# Mutations at the interface of an antibody Fv with tubulin-specific chaperone A

The surface of tubulin-specific chaperone A from Agaricomycetes that this antibody Fv covered was largely helical. It centred on the glutamate-rich final helix of the sequence shown, and extended to the end of the chain and onto neighbouring helices, where arginines lay among acidic and aliphatic side chains.

Target sequence: MSDVASLRKQLKIKTGSAKRLYKEHRLYQKEAEDLKRKLDQHIADNAEEWDIKNTRRMLEESGKMITDSATRLGAVVQEIRDLVVAAEQNPELAEDEELMKARETLEEVSV

Starting Fv: VH: QVQLVQSGAEVKKPGASVKVSCKASGYTFRKYSINWVRQAPRQGLEWMGMINLSKRKTRYAQKFKDRVTMTRDTSTSTVYMELSSLRSEDTAVYYCARALTYIPERDYFDYWGQGTLVTVSS VL: DIVMTQTPLSLSVTPGQPASISCRSSESLPVLFGYTRLYWYLHKPGQPPQLLIYLVSNRYSGVPDRFSGSGSGTDFTLKISRVEAEDVGVYYCMQKDEYIRTFGGGTKVEIK

All structures were computed rather than measured, so every effect on binding is a prediction. Residues are numbered sequentially along each chain, without a standard antibody scheme. Each trial was made from the best design so far and compared with it.

## Trial 1: heavy-chain Y102F/E105G

In CDR-H3, heavy-chain Y102 hydrogen-bonded to target E88 and lay against target R103, L106 and E107, while heavy-chain E105 formed a salt bridge with target R81. Y102F/E105G was predicted to underperform the starting design. The variant could not be placed reliably on the target. Loss of the hydroxyl, the carboxylate or both may have been responsible.

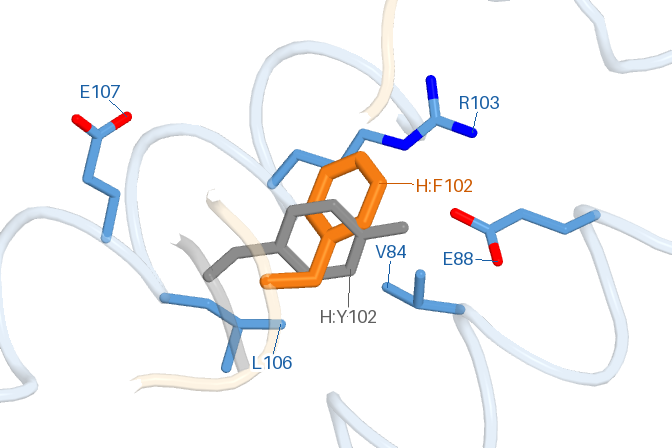
Heavy-chain Y102F overlaid on the earlier pose, with the old side chain gray, the new one orange, and target V84, E88, R103, L106 and E107 blue. Throughout, dashed lines are the polar contacts of just the one model drawn; the text goes by what most predictions agree on, which may be fewer bonds.

## Trial 2: light-chain E98M

Light-chain E98, in CDR-L3, paired with target R26 and rested against target V111. Modelled with the target, the E98M variant appeared to be a weaker binder. Its binding geometry was uncertain, but methionine retains length without charge, which suggested that the salt bridge mattered.

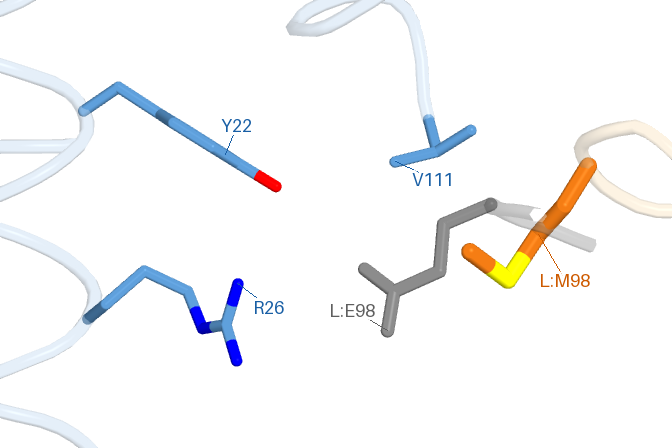
Light-chain E98M with target Y22, R26 and V111.

## Trial 3: heavy-chain E105G

Heavy-chain E105, the partner of target R81, was next replaced on its own. Owing to E105G, the complex was predicted to weaken. No dependable pose emerged. The missing charge pair was a likely cause, and glycine may also have made the loop more flexible.

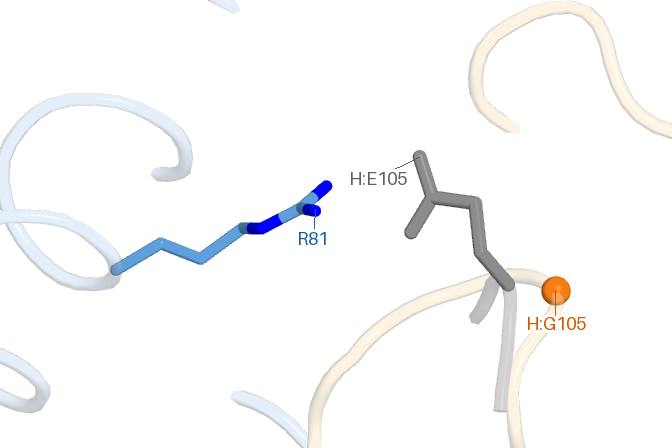
Heavy-chain E105G overlaid on the earlier pose, beside target R81.

## Trial 4: heavy-chain S54L/T101G

Heavy-chain S54 in CDR-H2 and T101 in CDR-H3 touched and hydrogen-bonded to target E104 and E107, respectively. The predicted outcome of S54L/T101G was a loss of affinity. The modelled complex was too uncertain to assign contacts. Both mutations removed a hydroxyl suited to a glutamate partner, and their effects could not be separated.

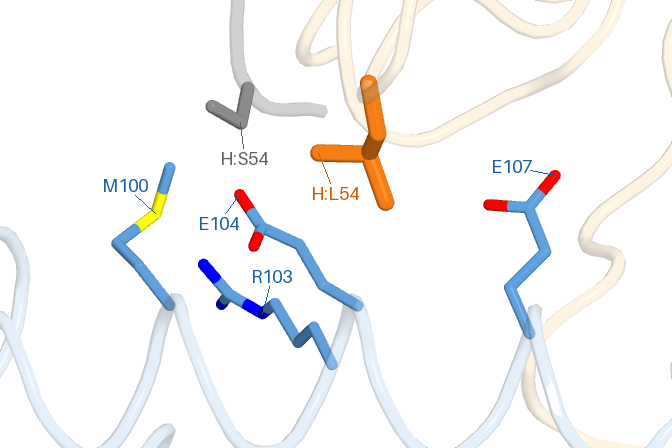
Heavy-chain S54L with target M100, R103, E104 and E107.

## Trial 5: heavy-chain Y102K

Lysine replaced heavy-chain Y102, which had bonded to target E88 while lying along target R103, L106 and E107. Binding was computed to be weaker than in the starting design. No trustworthy pose was obtained. Although lysine could in principle pair with target E88, it probably lacked the broad packing surface of the ring and may have been repelled by target R103.

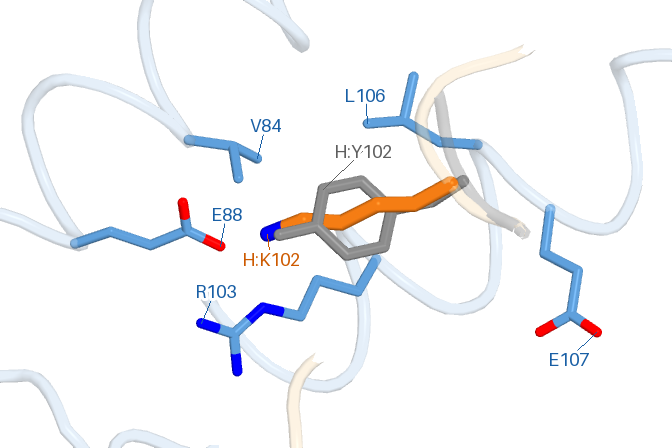
Heavy-chain Y102K overlaid on the earlier pose, among target V84, E88, R103, L106 and E107.

## Trial 6: heavy-chain M50G/E105R

Heavy-chain M50, in CDR-H2, only grazed target E107, whereas heavy-chain E105 held the salt bridge to target R81. Introduced into the starting design, M50G/E105R was predicted to loosen binding. The placement of the Fv was unresolved. Charge reversal opposite an arginine offered a plausible explanation, although removing the methionine could also have deprived the loops of support.

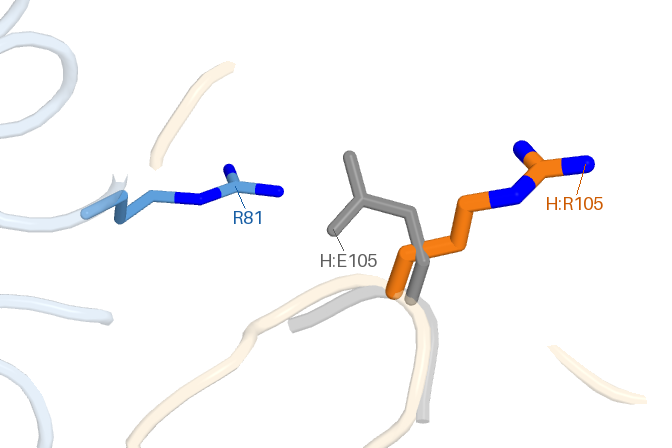
Heavy-chain E105R overlaid on the earlier pose, beside target R81.

## Trial 7: heavy-chain T101H/light-chain K96N

Heavy-chain T101 hydrogen-bonded to target E107, and light-chain K96, in CDR-L3, made marginal contact with target S110 and V111. The variant carrying histidine and asparagine at these positions was predicted to fall short of the starting design, which remained the best design so far. It had no reliable pose. Histidine may have been too bulky for the threonine site, but neither mutation was tested alone.

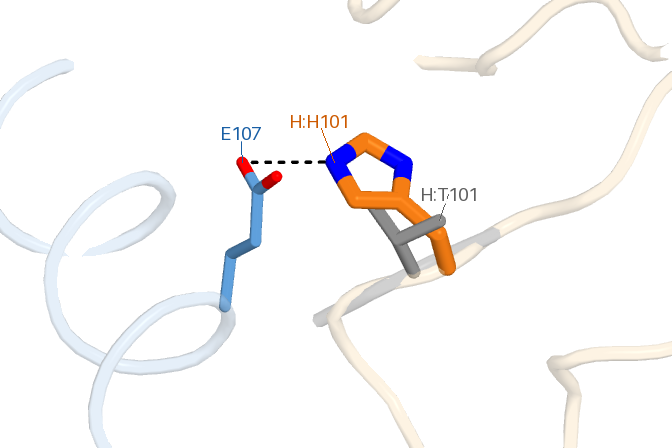
Heavy-chain T101H with target E107.

## Trial 8: heavy-chain N52S

Heavy-chain N52, in CDR-H2, both hydrogen-bonded to and pressed against target E107. In the modelled complex, the N52S variant appeared to be a far stronger binder, and it was carried forward.

Serine kept the hydrogen bond, while the adjacent heavy-chain L53 gained packing and a backbone hydrogen bond to the same glutamate. The shorter side chain probably allowed the loop to settle more closely around the carboxylate.

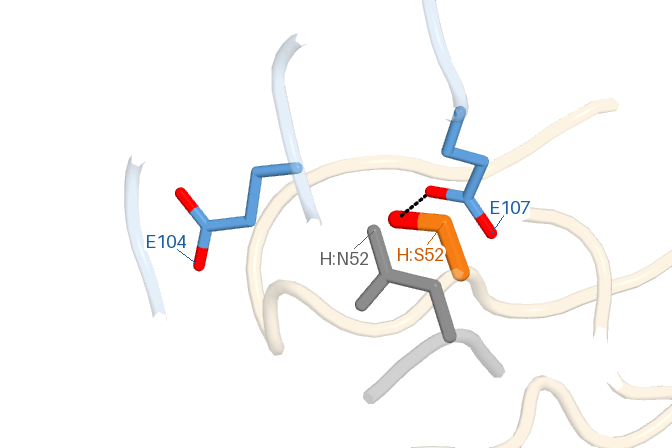
Heavy-chain N52S with target E104 and E107.

## Trial 9: heavy-chain S54F

In the N52S background, heavy-chain S54 rested against target E104. With S54F, the complex was expected to weaken. Phenylalanine contacted target M100 instead, and light-chain F33 gained contact with target V77, but the backbone bond from heavy-chain L53 to target E107 disappeared. A bulky residue may have displaced CDR-H2, an interpretation also compatible with the earlier variant containing S54L.

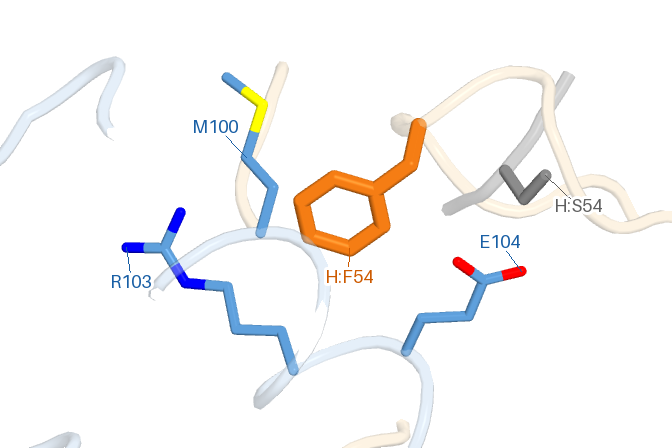
Heavy-chain S54F with target M100, R103 and E104.

## Trial 10: heavy-chain L53I

Heavy-chain L53 lay across target R103, E104 and E107, with its backbone bonded to the last of these. For L53I, the prediction was essentially no change in affinity, and leucine was retained. Isoleucine preserved these contacts and added target M100, while light-chain F33 lost contact with target S110. The site seemed to accept either aliphatic shape.

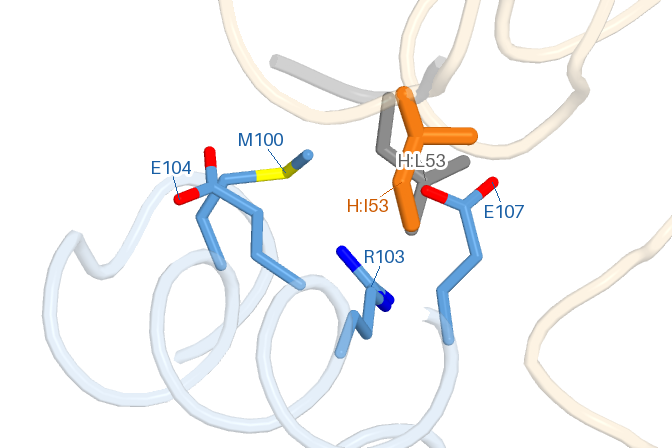
Heavy-chain L53I with target M100, R103, E104 and E107.

## Trial 11: heavy-chain R30A/light-chain K96Y

Heavy-chain R30, in CDR-H1, formed a salt bridge with target E95 and leaned on target M100; light-chain K96 had no persistent target contact. With alanine and tyrosine in their places, computed binding was far weaker than in the best design so far.

Alanine merely brushed target M100, and tyrosine found no steady partner. Loss of the arginine contacts was the most visible explanation. However, both variants that altered light-chain K96 fared worse, so an indirect role for that lysine could not be excluded.

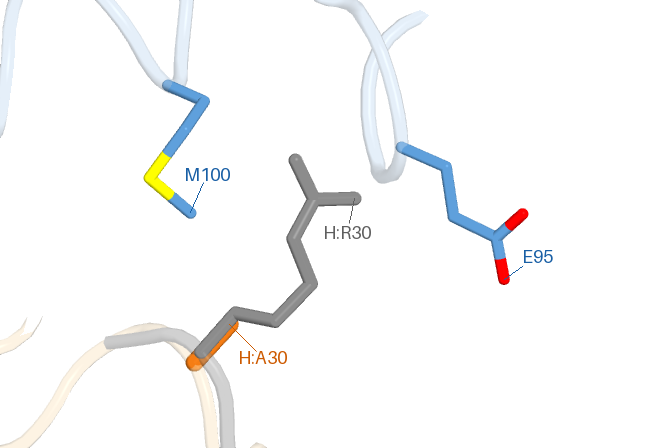
Heavy-chain R30A with target E95 and M100.

## Trial 12: heavy-chain L53D

Aspartate replaced heavy-chain L53, which had covered target R103, E104 and E107. Built into the best design so far, L53D loosened predicted binding. The aspartate made only glancing contact with target M100, and the backbone bond to target E107 was lost. Heavy-chain K57 also lost its salt bridge to target E108, and heavy-chain T101 its hydrogen bond to target E107.

The acidic helix probably repelled the added carboxylate. This apparently outweighed any relief from the separation of heavy-chain K31 and the like-charged target R103.

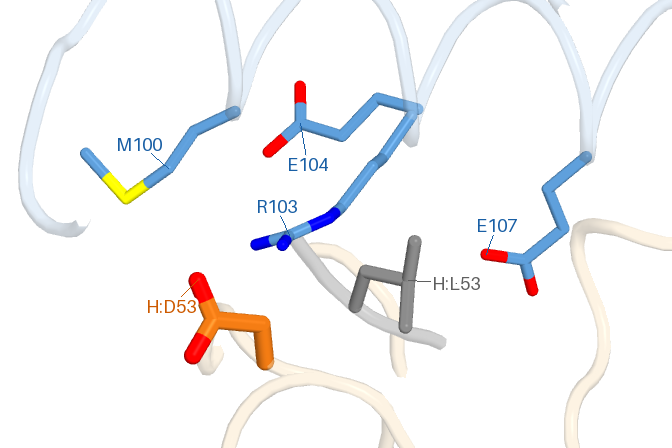
Heavy-chain L53D with target M100, R103, E104 and E107.

## Trial 13: heavy-chain E105R

The charge of heavy-chain E105, still paired with target R81, was now reversed without an accompanying mutation. E105R was predicted to underperform the best design so far by a wide margin. No pose could be assigned with confidence. Together with E105G, this suggested a need for negative charge here, with arginine probably adding repulsion to the loss of the salt bridge.

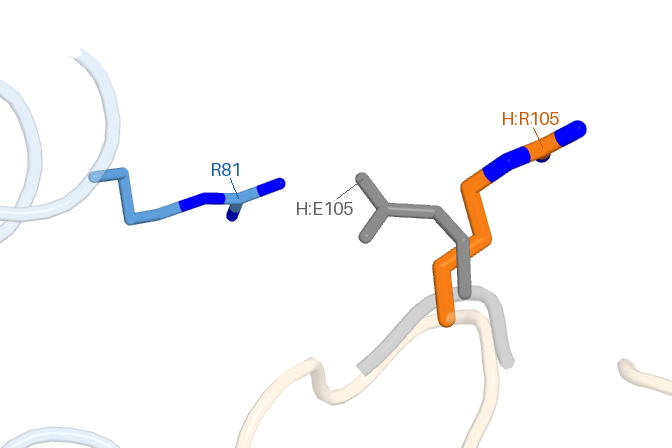
The single mutation heavy-chain E105R overlaid on the earlier pose, beside target R81.

## Trial 14: heavy-chain R59F/light-chain L32I

Heavy-chain R59, in CDR-H2, had no stable target contact, while light-chain L32, in CDR-L1, touched target V111. Modelled in complex, the double variant appeared to be a stronger binder, and both mutations were kept.

Phenylalanine likewise made no steady contact, and isoleucine remained against target V111. Light-chain Y99 gained contact with that valine, whereas heavy-chain S52 lost its hydrogen bond to target E107. These changes did not clearly explain the gain, and neither mutation could be credited individually.

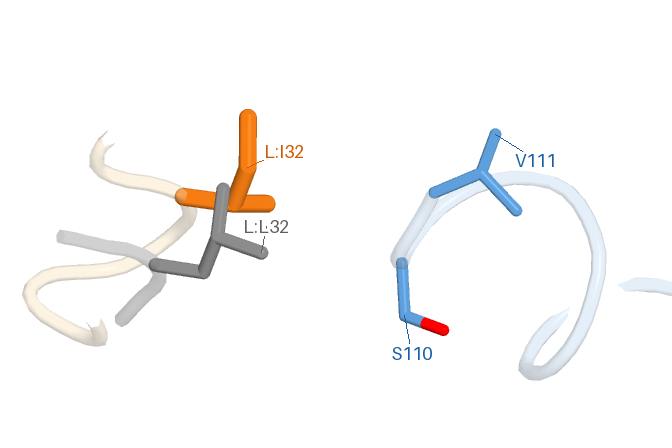
Light-chain L32I with target S110 and V111.

## Trial 15: light-chain Y99G

Light-chain Y99, in CDR-L3, now lay against target V111. Owing to Y99G, the complex was predicted to strengthen, and the mutation was retained.

Glycine formed a backbone-to-backbone hydrogen bond with target V111. Heavy-chain F59 gained packing against this valine as light-chain I32 and E98 lost theirs, and light-chain F33 gained contact with target G74 and V109. Removing the ring probably let the end of the target chain approach the loop backbone.

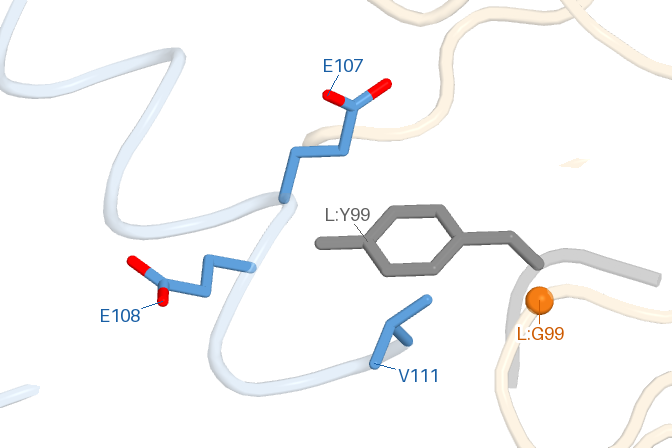
Light-chain Y99G with target E107, E108 and V111.

## The design combining heavy-chain N52S/R59F and light-chain L32I/Y99G

The best design overall carried these four mutations. Its interface was modelled with confidence, and it was predicted to bind far better than the starting Fv.

Final Fv: VH: QVQLVQSGAEVKKPGASVKVSCKASGYTFRKYSINWVRQAPRQGLEWMGMISLSKRKTFYAQKFKDRVTMTRDTSTSTVYMELSSLRSEDTAVYYCARALTYIPERDYFDYWGQGTLVTVSS VL: DIVMTQTPLSLSVTPGQPASISCRSSESLPVIFGYTRLYWYLHKPGQPPQLLIYLVSNRYSGVPDRFSGSGSGTDFTLKISRVEAEDVGVYYCMQKDEGIRTFGGGTKVEIK

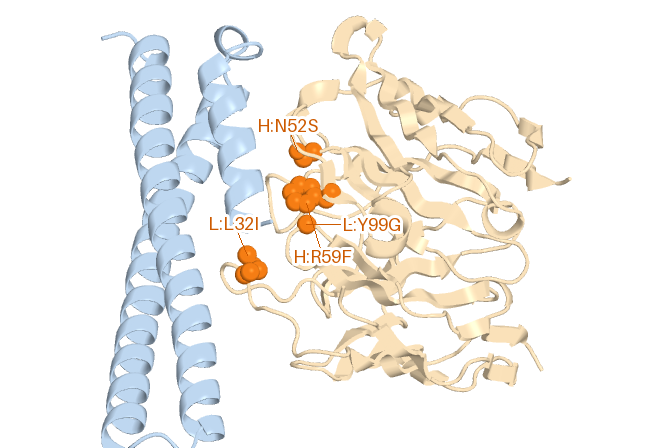
The whole final complex, with the target pale blue, the binder pale orange and the side chains that differ from the start as orange spheres.

## What the predictions favoured against this target

Along the final helix, the predictions favoured a close fit around target E107. This involved a small serine at heavy-chain 52, leucine or isoleucine at 53 with its backbone free to bond, and the hydrogen-bonding threonine at 101. Tyrosine at heavy-chain 102 combined packing on the helix with a bond to target E88.

Around this centre, complementary charges were preferred: glutamate at heavy-chain 105 for target R81 and at light-chain 98 for target R26, and probably arginine at heavy-chain 30, which paired with target E95 initially and E97 in the final model. Heavy-chain K31 also paired with target E88, but was never varied.

At the end of the target chain, the models favoured access to the backbone of target V111, with glycine at light-chain 99. Heavy-chain F59 and light-chain I32 and F33 supplied nearby packing, and light-chain R37 bonded to the target backbone, although their separate contributions were not established.

The predictions argued against an acidic residue at heavy-chain 53, bulk at heavy-chain 54, lysine at heavy-chain 102, and removal or reversal of the charges facing target R26 and R81.